Designing a minibinder against a RimJ/RimL family N-acetyltransferase

The surface covered by the binder comprised a helix, neighbouring strands and adjoining loops of a RimJ/RimL family N-acetyltransferase from Actinomycetes. The binder was a 63-residue miniprotein that faced it with two helices.

Target sequence: MSSSQYAAIGVHDSIWTGRRVRLRGLEPKEWPRFRDNDLNTTNQRHGDRVHPPRSDASYERWAAEQAVRTESDELWLVIADVNDDRPVGSIRTLRADPTAGLFWYGVAIFKEEQRRGYASEAIRIVQRYMFGERRYTKCQAEVFGDNAASLGLHQSLGFVLEGRLRKASFREGSRQDIVIFGMTIEEFRNLR

Starting binder: SSDPFFASGGRFSRRYSRRSRRRERAEQQADSILDIMRENGASEEDLDQYERFMRDFIRRYFN

Modelled complex:
Amino acid sequence: MSSSQYAAIGVHDSIWTGRRVRLRGLEPKEWPRFRDNDLNTTNQRHGDRVHPPRSDASYERWAAEQAVRTESDELWLVIADVNDDRPVGSIRTLRADPTAGLFWYGVAIFKEEQRRGYASEAIRIVQRYMFGERRYTKCQAEVFGDNAASLGLHQSLGFVLEGRLRKASFREGSRQDIVIFGMTIEEFRNLR
Amino acid sequence: SSDPFFASGGRFSRRYSRRSRRRERAEQQADSILDIMRENGASEEDLDQYERFMRDFIRRYFN
Repeated sequence: MSSSQYAAIGVHDSIWTGRRVRLRGLEPKEWPRFRDNDLNTTNQRHGDRVHPPRSDASYERWAAEQAVRTESDELWLVIADVNDDRPVGSIRTLRADPTAGLFWYGVAIFKEEQRRGYASEAIRIVQRYMFGERRYTKCQAEVFGDNAASLGLHQSLGFVLEGRLRKASFREGSRQDIVIFGMTIEEFRNLR
Repeated sequence: SSDPFFASGGRFSRRYSRRSRRRERAEQQADSILDIMRENGASEEDLDQYERFMRDFIRRYFN
């Protein structure tokens, strides 16, 4: 769906559309882009960990299953460029607890699309939705202790350093700390 | 600028404000994150990148 087609149907009034990104559902045919991004194991390691290779059939089944998921507070959304609708990454919520009003999230931007402001906008859109439409009051994220880009991103977004899990992950033969960032709804509302 | 023009002379002259407290907390958090990065083996290039990014961000955000 082109930018022109989105404008014709009024998606500019959507809470899911920002200045640079649109959050949307995954279409089944998009699996090759996500498979191609996983071929960069350095980037895969930055986002989570290196995983064994998967067949095209595995990706295709995953995308078909993901594309038909119904409404849930455990979101999985494509981050798309607002102008041409190409996928540039994904954002998901994790361990959403509506009783506590707490959720975690993870964001991944394709290697070639990084440093263009996509992650920051996607995070803000999810925050607005979860705080404003679903009554959550706090969001949290885990970041590897050596991931300078993500550490800087979260601080620039106004997240507060809340904890450090020492040696809580393993990669490339050594252990890494996990840094925990948090932001309350009050902190979110006070952002400039 | 360097010490010859006494740049540190105004360091103890401060005003109470929410902006000053927020800036100080942001600087303290950035220092804590730098320490974590060092302890986790971040490269000198990554450390320099982070420091520069955060100095620029703090200057712009709290100016």

All structures and outcomes here came from computation, not experiment. Each candidate was built on the best design so far, the incumbent, and compared with it. Edited positions always belong to the binder.

1. The first candidate combined I33A, E39F and Y50S. I33 had packed against the target's L151 and F181, E39 had formed a salt bridge with R164, and Y50 had touched L151 and G152 and hydrogen-bonded to Q155. Predicted affinity fell far below the starting design's. No reliable pose emerged, perhaps because nonpolar packing and a charge pair were removed together.

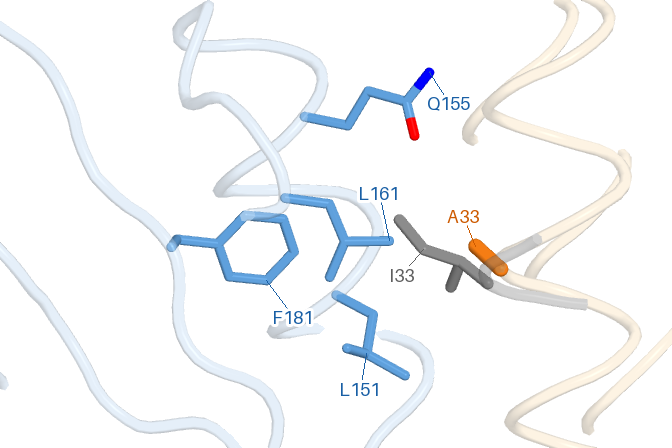
I33A overlaid on the earlier design's pose, with the old side chain gray, the new one orange and target L151, Q155, L161 and F181 blue. Each close-up shows one of several predicted models, with close polar atoms joined by dashes; the text follows the consensus of the predictions, so the two can differ.

2. Next came M54I and Y61R. M54 had rested on the target's Q155, while Y61 had packed against R192 and made a backbone hydrogen bond with it. This binder likely ranked above the incumbent, and both edits were kept. I54 still met Q155, and R61 had no stable partner. The binder's R19 no longer sat near R192, so relieved repulsion may have helped, though neither edit could be credited alone.

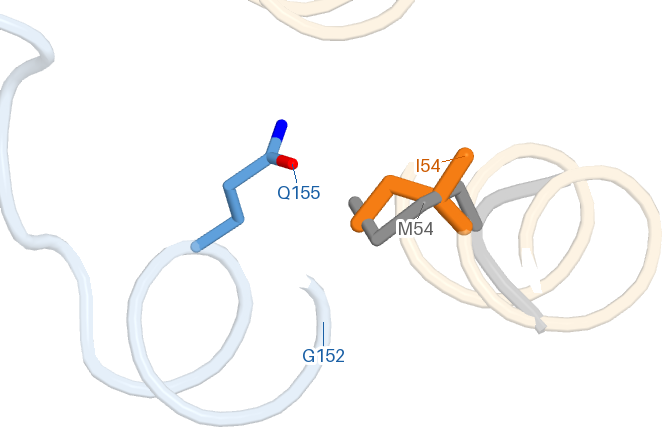
M54I beside target G152 and Q155.

3. D31N, R52Q and N63G changed three residues without lasting target contacts. The binder was predicted to engage about as tightly as the incumbent, which stayed. The replacements also made no lasting contacts, presumably explaining the tie.

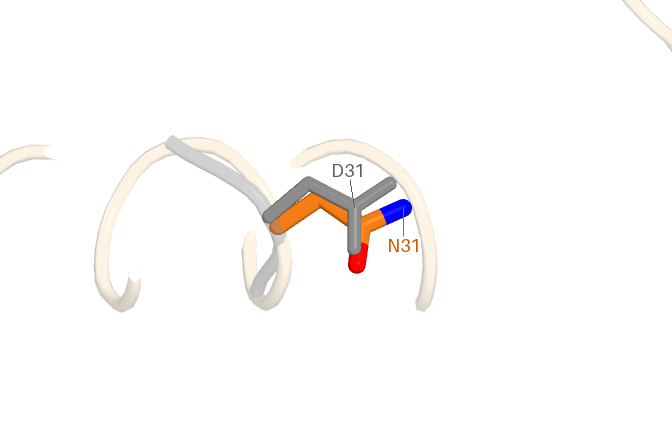
D31N, with no target residue close enough to draw.

4. E39F was paired with I54K, replacing the partners of the target's R164 and Q155. Scoring placed this candidate far below the incumbent, and its pose was uncertain. Losing the salt bridge or putting a charge into a packing position could each have been responsible.

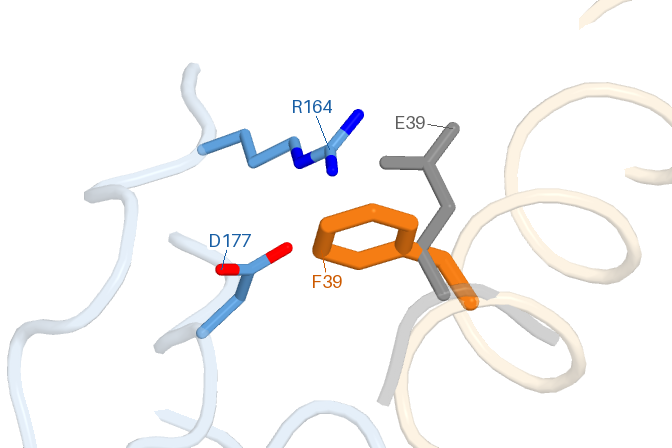
E39F near target R164 and D177.

5. F53M alone replaced a ring lying on the target's G152 and S156. Predicted affinity diminished. Methionine touched G152 but not S156, suggesting that a broad ring covered these small residues better than a flexible chain.

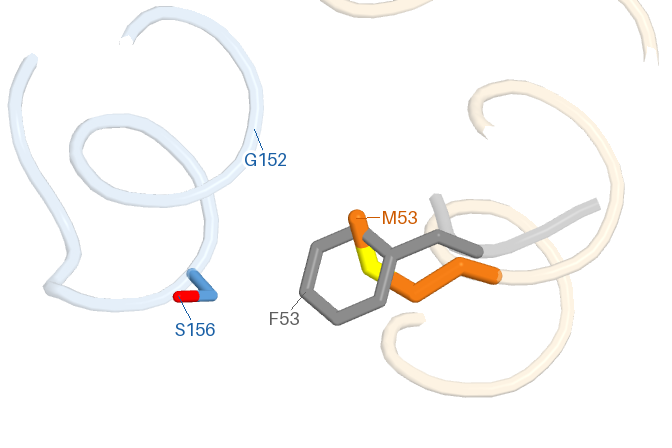
F53M with target G152 and S156.

6. Y50S, F53Y and I54L altered residues that together covered the target helix at L151, G152, Q155 and S156. The binder likely ranked far below the incumbent. S50 only grazed A148, Y53 kept G152 but lost S156, and L54 stayed on Q155. Reduced coverage of the helix probably outweighed new contacts from the binder's Q29 and N40.

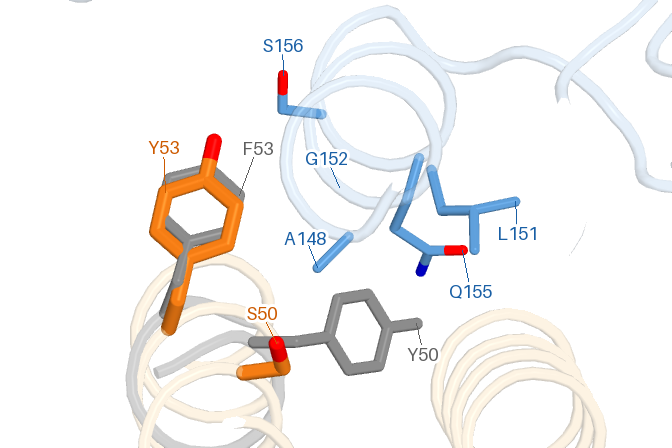
Y50S and F53Y along target A148, L151, G152, Q155 and S156.

7. This candidate carried Q29R, Y50H and F53G. Q29 had hydrogen-bonded to the target backbone at F159 and L161, and the two rings had flanked G152. Modelled binding was far weaker than the incumbent's, with no dependable pose. Arginine could not mimic glutamine's amide and glycine offered no side chain, but the costs were inseparable.

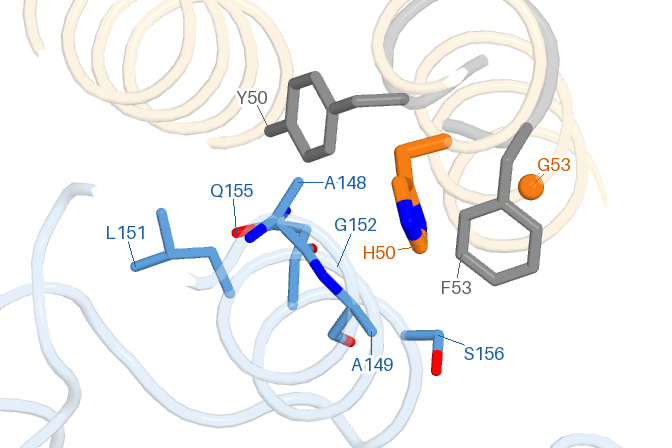
Y50H and F53G near target L151, G152, Q155 and S156.

8. Y50K, I54V and F57I changed the residues lying on the target's L151, G152, Q155 and S156. The calculation put the candidate far below the incumbent and could not place it reliably. Giving up two rings and shortening residue 54 may have left too little packing surface.

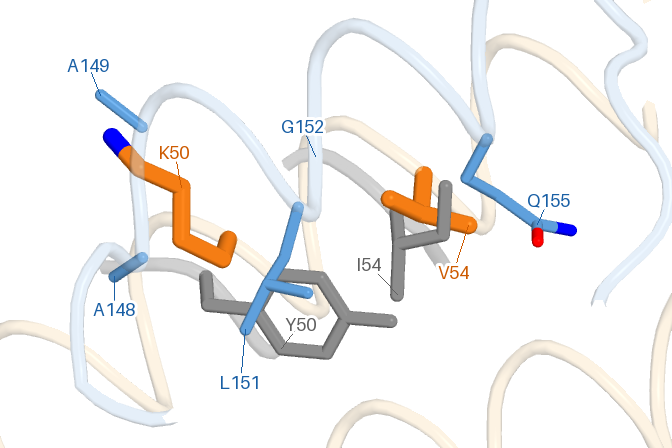
Y50K and I54V near target L151, G152 and Q155.

9. A30H and A42K enlarged two alanines that had just brushed the target's Q155 and D146, respectively. Predicted affinity dropped sharply. H30 remained marginal, while K42 packed on D146 and hydrogen-bonded to its backbone. The binder's Y50 lost its hydrogen bond to Q155 as Q29 gained one, changes that did not clearly explain so large a fall.

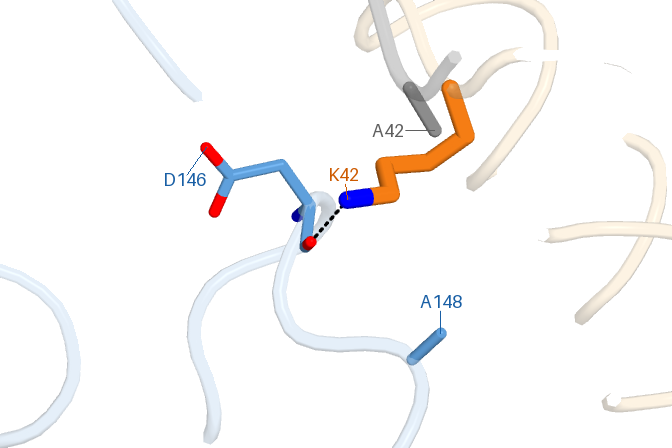
A42K beside target D146 and A148.

10. N40R alone replaced an asparagine that packed on the target's G145, Q176 and D177 and hydrogen-bonded to both the side chain and backbone of D177. The binder likely ranked far below the incumbent, and no trustworthy pose was found. Although arginine complements aspartate in charge, this pocket apparently needed the short amide's fit.

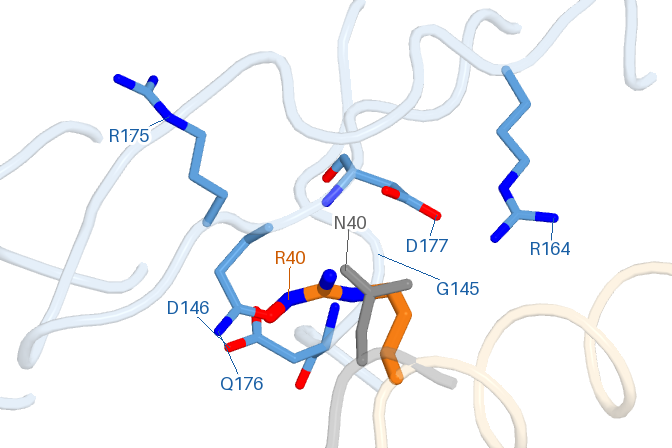
N40R among target G145, D146, R164, Q176 and D177.

11. A30E and F57L changed a faint contact with the target's Q155 and a ring resting on S156. The binder was expected to hold far less tightly than the incumbent. Both positions kept those contacts, leaving the loss unexplained; crowding at 30 and a smaller surface at 57 were both possible.

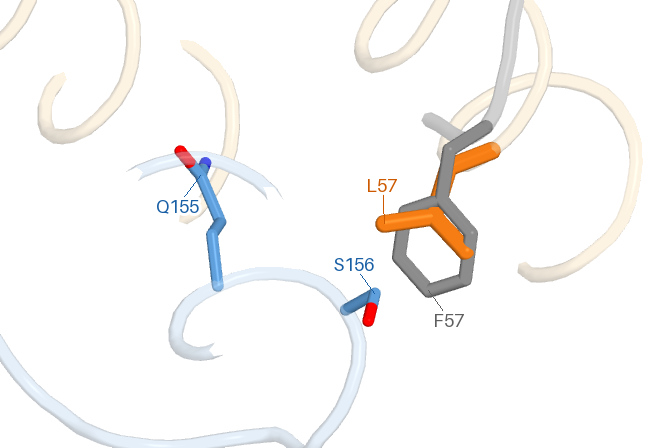
F57L beside target Q155 and S156.

12. F57Y added a hydroxyl to the ring on the target's S156. Scoring placed it roughly level with the incumbent, and it was not adopted. Tyrosine kept the packing and hydrogen-bonded to the S156 backbone, perhaps only repaying the cost of taking its hydroxyl out of water.

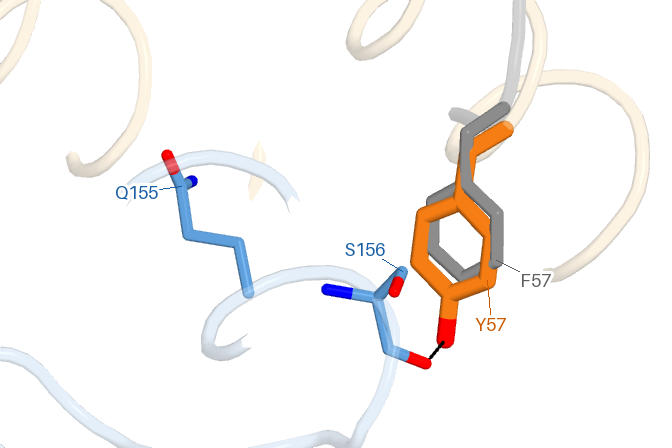
F57Y with target Q155 and S156.

13. E39L, D46E and F57Y were combined. E39 had paired with the target's R164, D46 had skimmed A148, and F57 had lain on S156. Predicted affinity declined steeply. L39 scarcely reached R164, E46 had no stable contact, and the binder's I36 and Y50 lost G145 and L151, respectively. Because F57Y alone had been neutral, suspicion fell on the other edits, especially the broken salt bridge.

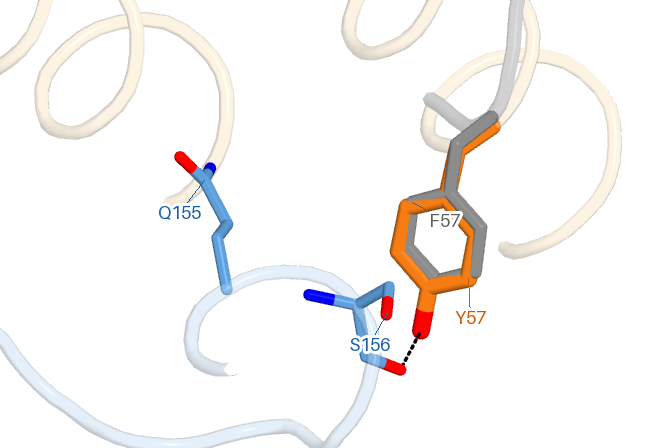
F57Y, from the three-edit candidate, near target Q155 and S156.

14. Q29R, A30L and Y50W enlarged three residues around the target's Q155, including the glutamine bonded to the F159 and L161 backbone. The binder likely ranked far below the incumbent. Its pose was unresolved, so crowding and lost hydrogen bonds remained only guesses.

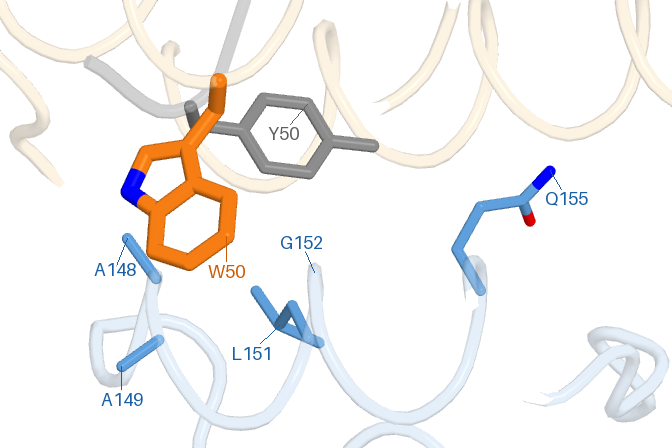
Y50W near target A148, L151, G152 and Q155.

15. Y50N and F57M replaced the ring on the target's L151, G152 and Q155 and the ring on S156. Predicted engagement was much looser than the incumbent's. M57 stayed on S156, but N50 packed only on A148, and the binder's I36 lost G145. Uncovering L151 probably mattered more than the small gains elsewhere.

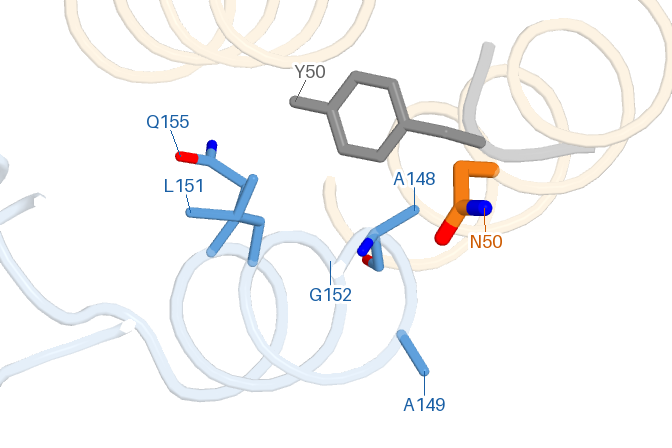
Y50N near target A148, L151, G152 and Q155.

16. F12S, S32E and D35E came together. Of the old residues, only S32 had reached the target, lightly touching L161. Scoring put this candidate above the incumbent, and all three edits were carried forward. E32 now packed on L161, plausibly through its longer carbon chain, while S12 and E35 made no steady contact. No edit's share was isolated.

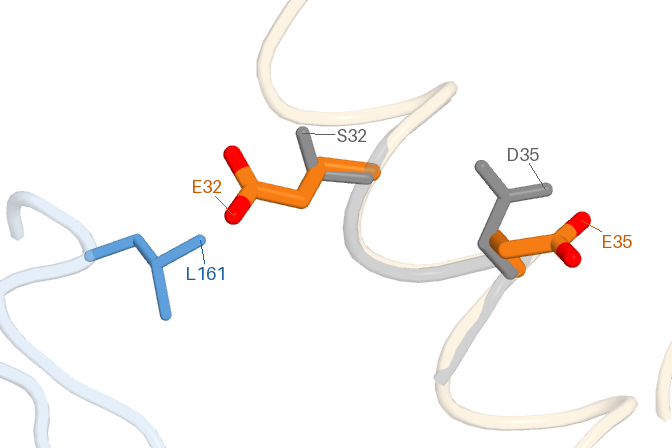
S32E and D35E with target L161.

17. Y50F removed the hydroxyl from a residue that packed on the target's L151, G152 and Q155 and hydrogen-bonded to Q155. Predicted affinity improved, and the edit was kept. F50 retained L151 and G152 without the hydrogen bond, and the binder's Q29 gained packing on V160. The ring, rather than its hydroxyl, seemed to be what this nonpolar patch rewarded.

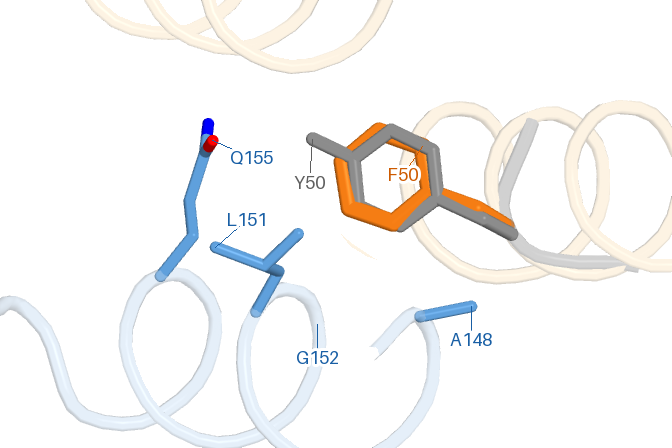
Y50F with target A148, L151, G152 and Q155.

That candidate was the overall best, carrying F12S, S32E, D35E, Y50F, M54I and Y61R. Its predicted binding was far better than the starting design's, and its interface was modelled with confidence.

Final binder: SSDPFFASGGRSSRRYSRRSRRRERAEQQADEILEIMRENGASEEDLDQFERFIRDFIRRRFN

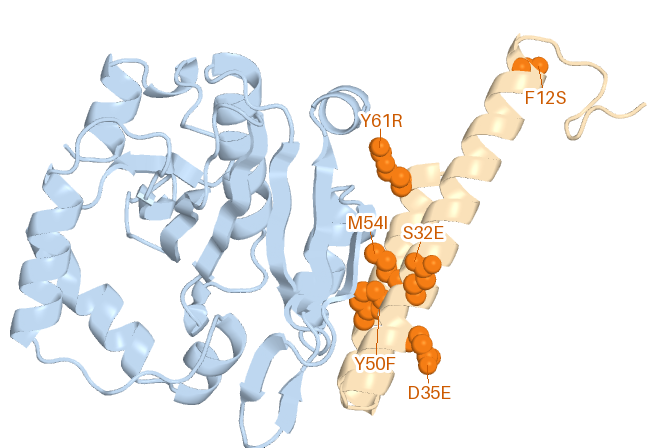
The final complex, with the target pale blue, the binder pale orange and the side chains that differ from the start as orange spheres.

For this target, the predictions favored a row of rings along the target helix: phenylalanine at binder position 50 over L151 and G152, phenylalanine at 53 over G152 and S156, and phenylalanine or tyrosine at 57 on S156. Nonpolar I33, I36, M37 and I54 completed the modelled packing, although none was tested alone.

Around that core, the predictions favored precisely placed polar groups, most clearly N40 at the target's D177. Evidence from combined edits also supported Q29 against the target backbone and E39 opposite R164, with E32 on L161 a possible help. They argued against arginine at 40 and methionine at 53 and, less directly, against enlarging A30, removing the charge at 39 or putting small, charged or bulkier residues at 50. An extra hydrogen bond did not by itself promise better predicted binding.